# Substitutions in a minibinder against bacterial anaerobic class I fumarate hydratase

Target, fumarate hydratase: MAEPIRIHTPFTEEDSHKLKIGDSVLITGEIYAARDAAHKKMCEALAKGEKLPIDWHNKMVYYLGPTPAKPGDPIGSCGPTTSGRMDAYTPTMLEQGIKGMIGKGSRSKEVVDSMKKNGVTYFAAVGGAAALIAKSVKKYEVLAYPELGPEALARLTVEDFPAIVVIDCEGNNLYDVNQEKYRTLKGY

Starting minibinder, 66 residues: QFDFFAYYTDAELKILIKRDRAYKSFEREVARNGLKPGSPEYLIALAKYLKKDEKLQKELEALFEQ

This is the structural model for those sequences.
């Protein structure tokens, strides 16, 4: 019986190297919500030589999904978006010191190569219990790009945020695994 | 006390319920078969769940993009 690994932010390269695909984790500290539009703005700022709104060293980005907020509410749902939508921006952003990414779905080869270079872990947010994710989020604060509405750069304060390592910093990738591949290797 | 979940539409809730069931089915498979974390059998079960959940996430996003 394996207990989840408890990890805390800041999340360092040393912390990242301790994790392997299949590890269940509980994340406590601060994670940073950003998706397509916020990533694009940050990459544009870097291309112009401008400062980013936050220092990304040893931080975790969460690809919070875009659901329209109901009238009077600051955001919609908390579920992640499909992470591949950020693939074009991700190598540039990982060079800024990000050590963890939380999302859903496969990543490109270029992203995995950048993860290996920069010592980065990719987690799937555990989608089975929306209530568990809600319980884990204690605070939500818009930090930049408020004009983006639900896609604004934001800080989430979390306790025991559940996630699973699906691509580790050595490039082992559960999205590349299939049952036929493992059947062929079963005699190990 | 911030409640992220008060604002799901019925269509979104239906997909989220399917995602919850898919995850719980994975957890029951691990428990029922004594799958050891990190073992090939555990990783196969996890990969199967992740691929199913990725499809459900895309369905959720299609609703959002309407």
């Amino acid at each position: 019986m394996a207990e989840p690994i408890r990890i805390h932010t800041p999340f360092t390269e040393e912390d990242s190297h301790k994790l392997k695909i299949g590890d269940s984790v509980l994340i406590t500290g601060e994670i940073y919500a950003a998706r397509d539009a916020a990533h694009k703005k940050m990459c544009e700022a870097l291309a112009k030589g401008e400062k980013l709104p936050i220092d990304w060293h040893n931080k975790m980005v969460y690809y919070l999904g875009p659901t329209p907020a109901k009238p009077g509410d600051p955001i919609g749902s908390c579920g992640p978006t499909t992470s591949g939508r950020m693939d074009a921006y991700t190598p540039t952003m990982l060079e800024q010191g990000i050590k963890g990414m939380i999302g859903k779905g496969s990543r490109s080869k270029e992203v995995v190569d950048s993860m290996k270079k920069n010592g980065v872990t990719y987690f799937a947010a555990v989608g089975g219990a929306a209530a568990l994710i809600a319980k884990s989020v204690k605070k939500y604060e818009v930090l930049a790009y408020p004009e983006l509405g639900p896609e604004a750069l934001a800080r989430l304060t979390v306790e025991d945020f559940p996630a699973i390592v699906v691509i580790d910093c050595e490039g082992n990738n559960l999205y590349d695994v299939n049952q036929e591949k493992y059947r062929t290797l079963k005699g190990y | 006390q911030f409640d992220f979940f008060a604002y799901y539409t019925d269509a979104e809730l239906k997909i989220l319920i399917k995602r919850d069931r898919a995850y719980k089915s994975f957890e029951r498979e691990v428990a029922r078969n004594g799958l050891k974390p990190g073992s090939p059998e555990y990783l196969i079960a996890l990969a199967k769940y992740l691929k199913k959940d990725e499809k459900l996430q895309k369905e959720l996003e299609a609703l959002f993009e309407q």

The site combined a hydrophobic patch (target Ile164, Val166, Leu174 and Tyr175) with polar loops (target Pro80–Thr82 and Lys104–Ser106). The binder's second helix spanned both, its first helix touched target Val126, and its N-terminal loop lay near target Lys70–Cys78 and Ala130–Ala131. Nothing was assayed; all structures and effects on binding were computed.

## 1. F64P

With F64P, predicted binding stayed about level with that of the starting design, which remained the current lead. Binder Phe64 had rested against target Pro66, whereas proline found no stable partner, suggesting that this contact was dispensable.

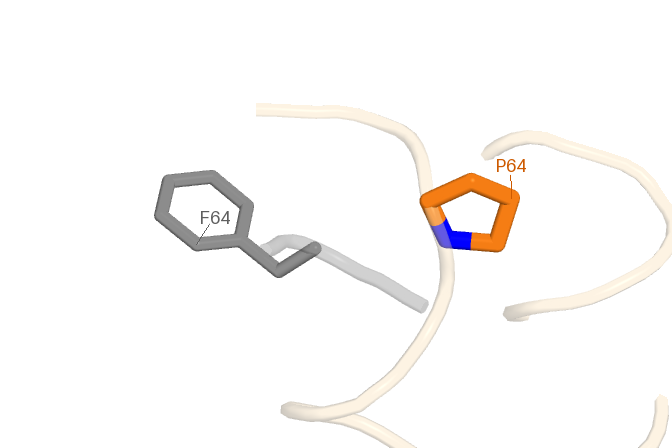
F64P, with the earlier binder overlaid on the new pose: old side chain gray, new orange, and no target residue (otherwise blue) near enough to draw. These views use one predicted model apiece and draw its polar contacts as dashes; the description keeps to bonds found in a majority of the models.

## 2. Y42T, L50I and Q57F

Against the current lead, the Y42T/L50I/Q57F mutant was predicted to bind far more weakly. Binder Tyr42 and Gln57 had hydrogen-bonded to the target backbone at Gly22 and Pro80, and binder Leu50 had occupied the hydrophobic patch. The mutant could not be placed reliably, leaving the cause unresolved.

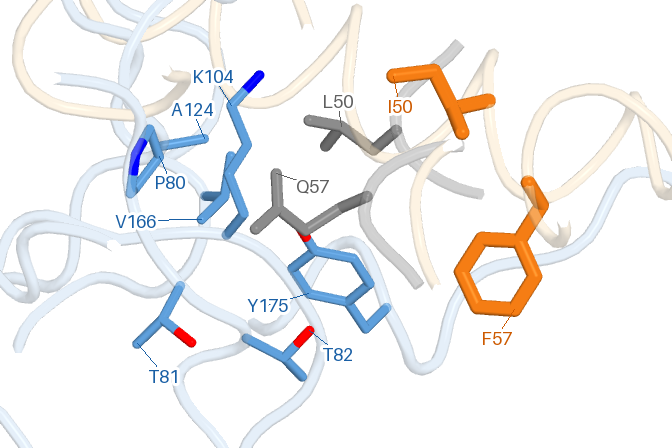
L50I and Q57F, overlaid on the earlier pose, with target Pro80, Lys104, Val166 and Tyr175.

## 3. Y23I and E61Y

For Y23I with E61Y, the computed verdict was strongly unfavorable, and the binding mode was uncertain. Binder Tyr23 had touched target Val126, and binder Glu61 had hydrogen-bonded to target Thr81 and Thr82. A bulky ring may suit those threonines poorly, although neither substitution was tested alone.

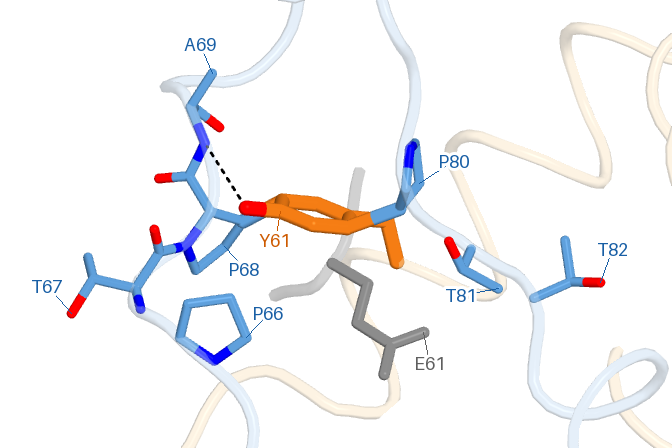
E61Y with target Pro66, Pro80, Thr81 and Thr82.

## 4. Y8N, D53E and E54W

Assessed for binding, the Y8N/D53E/E54W mutant was predicted to be much weaker than the current lead, and no dependable pose emerged. Previously, binder Tyr8 had touched target Ser77, binder Asp53 had formed a salt bridge with target Lys104, and binder Glu54 had hydrogen-bonded to target Ser106. Tryptophan cannot accept hydrogen bonds as a carboxylate does, which may have contributed.

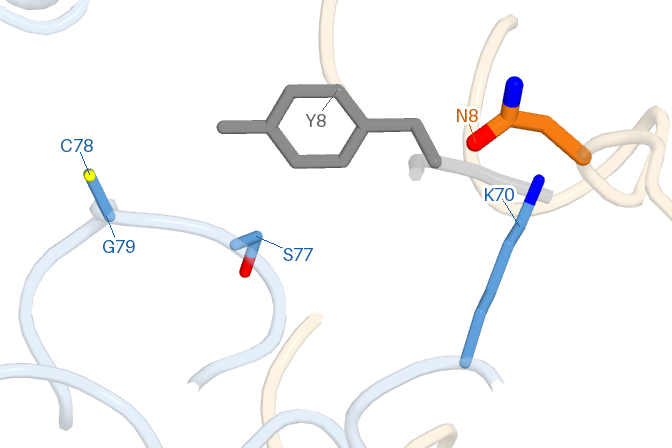
Y8N, overlaid on the earlier pose, with target Lys70 and Ser77–Gly79.

## 5. Y7D, R19D and P40V

With Y7D, R19D and P40V, expected binding fell far below that of the current lead. Binder Tyr7, Arg19 and Pro40 had neighbored target Lys70, Lys104 and Tyr182, respectively. Aspartates might have complemented both lysines, but without a trustworthy pose the loss went unexplained.

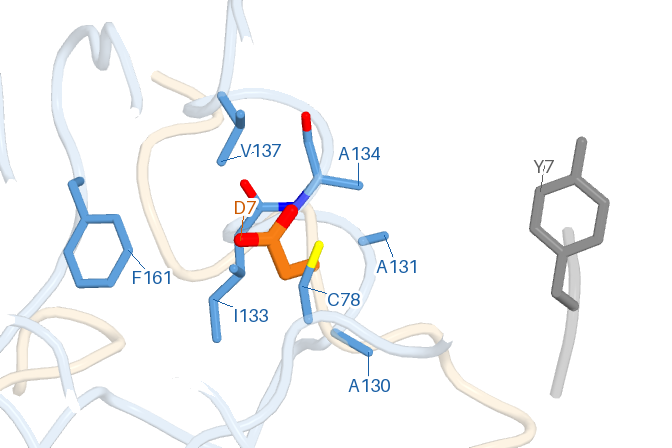
Y7D, overlaid on the earlier pose, with target Cys78, Ala130, Ala131 and Ala134.

## 6. F5A, L46M and E61Q

With F5A, L46M and E61Q, the binder's modelled grip weakened. Binder Ala5 lost the ring's contacts with target Ala130 and Ala131, and binder Gln61 bonded to target Thr81 but no longer Thr82. These losses plausibly outweighed the added contact between binder Met46 and target Gly22.

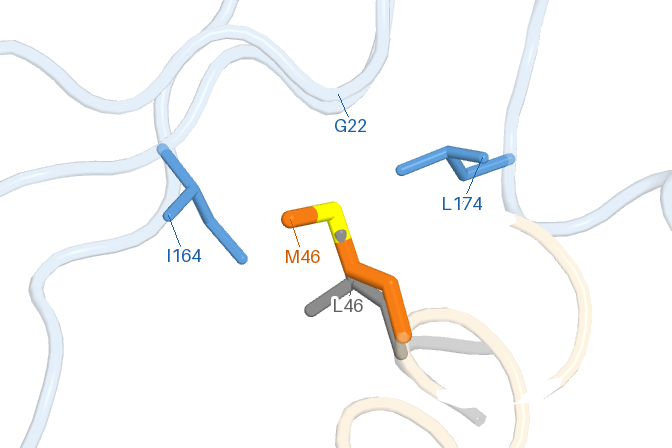
L46M with target Gly22, Ile164 and Leu174.

## 7. F4P and E61D

Predicted binding rose sharply with F4P and E61D, and this mutant became the current lead. Binder Phe4 had contacted target Ile75, Cys78 and Val137, whereas proline only grazed target Ala130. Binder Asp61 kept the hydrogen bonds to target Thr81 and Thr82. A stiffer loop or a shorter, less mobile carboxylate might have helped; the contacts alone did not explain the gain.

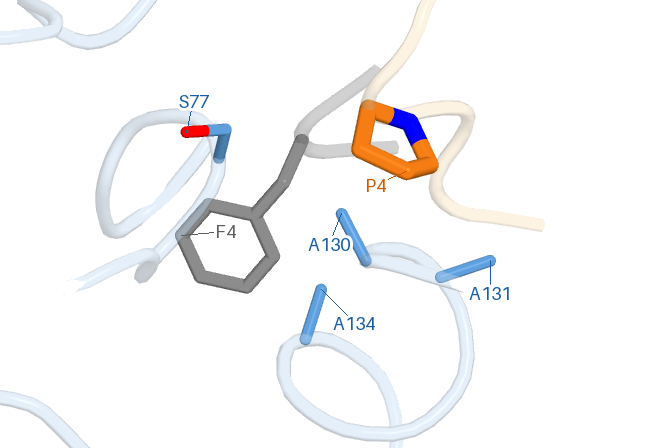
F4P, with the earlier binder overlaid on the new pose, beside target Ser77, Ala130, Ala131 and Ala134.

## 8. F2D, D53N and E54R

Relative to the current lead, F2D/D53N/E54R was computed to bind far more weakly, with no reliable placement. The mutant gave up the acids facing target Lys104 and Ser106, and put an acid where binder Phe2 had touched target Asp73. Charge mismatch was a plausible cause.

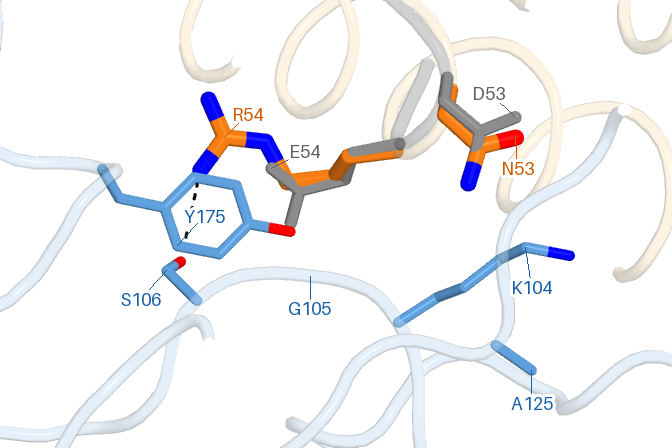
E54R and D53N with target Lys104–Ser106 and Tyr175.

## 9. P40M

For P40M, the predicted verdict was unfavorable. At the start of the binder's second helix, methionine lay against target Tyr182 just as proline had, so the contacts offered no explanation.

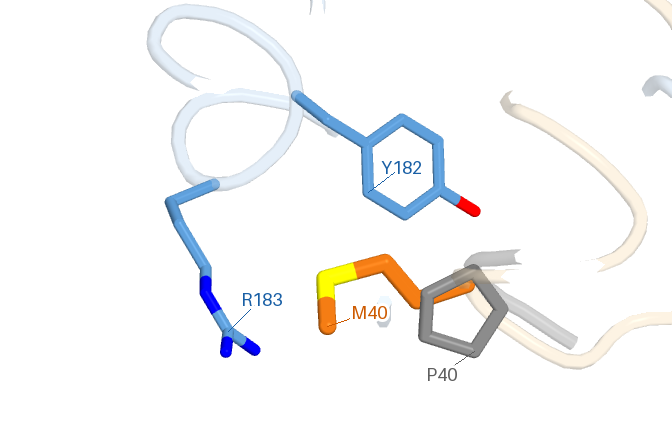
P40M with target Tyr182 and Arg183.

## 10. Y8Q and L50W

When binding was modelled, the Y8Q/L50W mutant was much weaker than the current lead and lacked a credible pose. Binder Tyr8 had hydrogen-bonded to target Ser77, and binder Leu50 had nestled against target Val166, Leu174 and Tyr175. Tryptophan may have been too large, although losing the tyrosine could also have mattered.

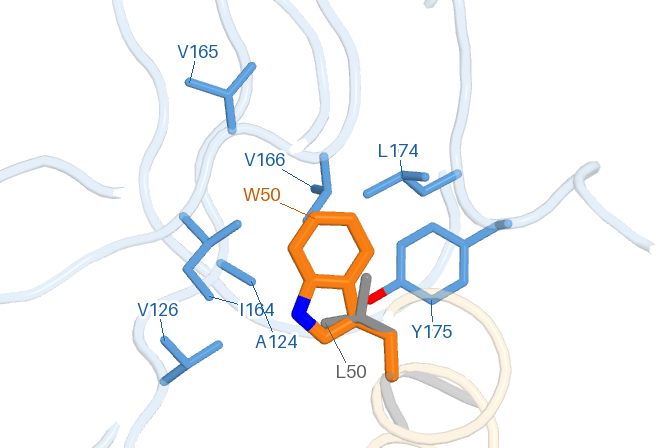
L50W, overlaid on the earlier pose, with target Ile164, Val166, Leu174 and Tyr175.

## 11. R19Q

With R19Q, the binder was predicted to surpass the current lead, and replaced it. In the first helix, binder Arg19 had pressed against the likewise positive target Lys104. Glutamine instead contacted target Gly128, as binder Leu16 and Asp20 now also did, the latter by a hydrogen bond to its backbone. Relief of repulsion probably helped the helix settle.

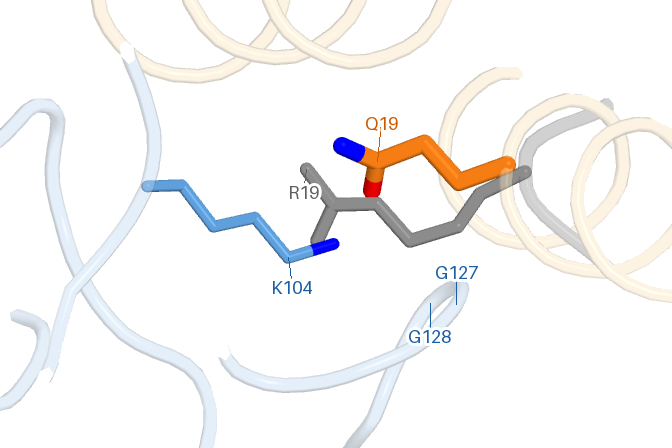
R19Q with target Lys104, Gly127 and Gly128.

## 12. Q57Y and F64V

With Q57Y and F64V, the binder was expected to hold the target less firmly. Binder Tyr57 bonded to the target backbone at Thr81 instead of Pro80, and binder Val64 touched target Gly79 instead of Pro66. Binder Phe2 also left target Asp73–Ile75 for Tyr140. Any of these shifts could have contributed.

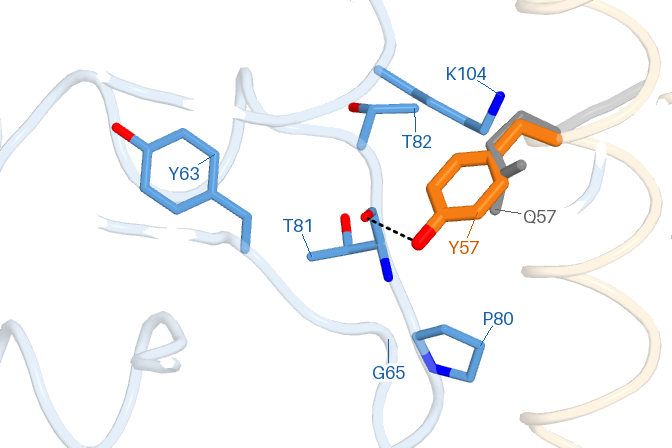
Q57Y with target Pro80–Thr82 and Lys104.

## 13. F5Y, P40M and F64K

Computed binding went up with F5Y, P40M and F64K, and all were carried forward. Binder Tyr5 reached target Ala130 as well as Ala131. Binder Met40 lay against target Tyr182 and Tyr188, where proline had by then only brushed Tyr182. Binder Lys64 traded target Pro66 for a glancing contact with Ser77. Broader packing may have helped, but P40M alone had been unfavorable earlier, and no single substitution could be credited.

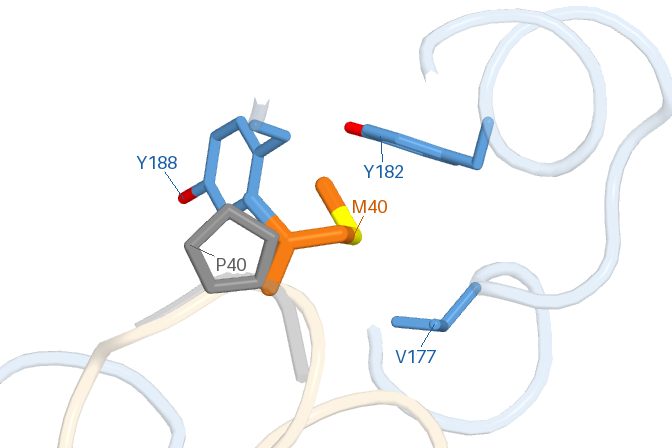
P40M with target Val177, Tyr182 and Tyr188.

## 14. Y8G

Compared with the current lead, Y8G gave weaker predicted binding. Binder Tyr8 had touched target Ser77 and Ala130 and bonded to the backbone of target Cys78. Glycine made no lasting contact, and binder Phe2 and Tyr5 also lost contacts, suggesting that the tyrosine braced the loop.

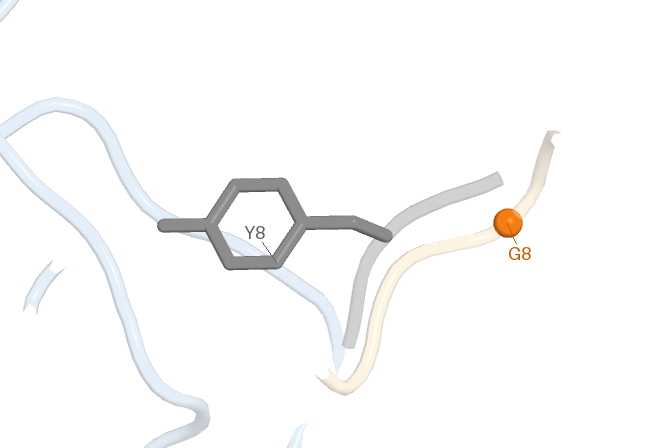
Y8G, with the earlier binder overlaid on the new pose and no target residue near enough to draw.

## 15. F2Y

For F2Y, the computed verdict was neutral, and the current lead stood. Binder Tyr2 kept the ring's contacts with target Asp73, Pro74 and Ala134 and added hydrogen bonds to the target backbone at Ile75 and Gly76. These may merely have replaced bonds to water.

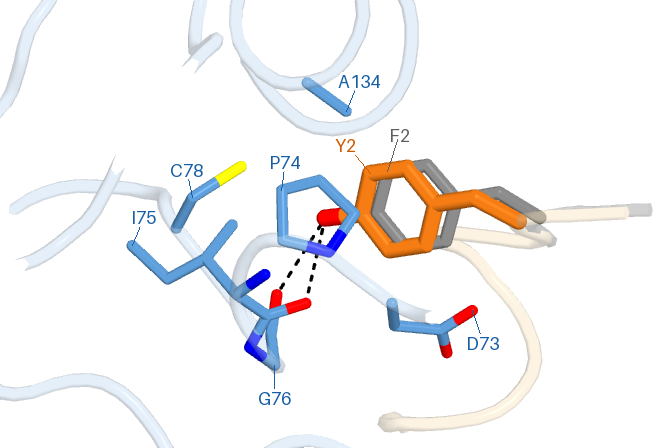
F2Y with target Asp73–Gly76 and Ala134.

## 16. K51H

Assessed for binding, the K51H mutant was predicted to be about as strong as the current lead, and was not retained. Binder His51 touched target Tyr175 as lysine had, adding a hydrogen bond to its backbone without evident benefit.

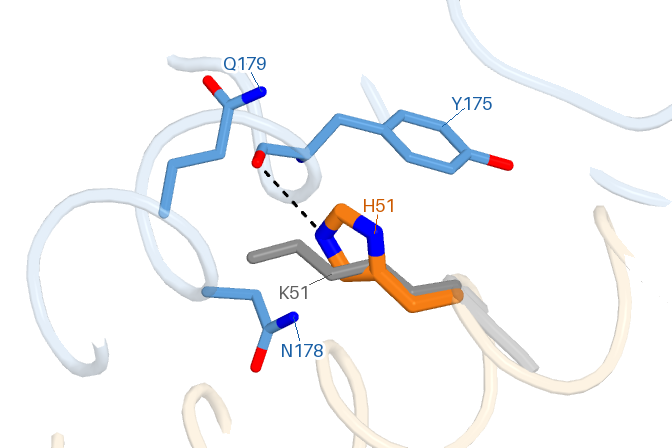
K51H with target Tyr175, Asn178 and Gln179.

## Final design and target preferences

The best design carried F4P, F5Y, R19Q, P40M, E61D and F64K. It had a confidently modelled interface and was predicted to bind far better than the starting design.

Final sequence: QFDPYAYYTDAELKILIKQDRAYKSFEREVARNGLKPGSMEYLIALAKYLKKDEKLQKELDALKEQ

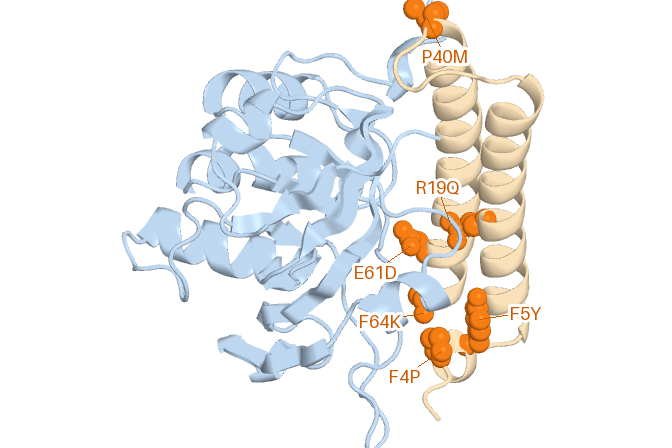
The final complex, with the target pale blue, the binder pale orange and substituted side chains as orange spheres.

The predictions favored a second helix matched to both parts of the site. Binder Leu43, Leu46 and Leu50 covered the hydrophobic surface around target Leu174. Binder Asp53, Glu54, Gln57 and Asp61 supplied polar partners for target Lys104, Ser106, the Pro80 backbone and Thr81–Thr82, respectively. Mutants with aromatic residues at binder positions 50, 54, 57 or 61, or lacking one of those acids, all fared worse, although each carried other substitutions too.

Single substitutions gave the clearest guidance: the predictions favored tyrosine over glycine at binder position 8, and neutral glutamine over arginine at position 19. Binder positions 2, 51 and 64 tolerated some change, and extra hydrogen bonds did not guarantee a gain. Overall, the predictions favored keeping the leucines, acids and loop tyrosines while avoiding positive charge beside target Lys104.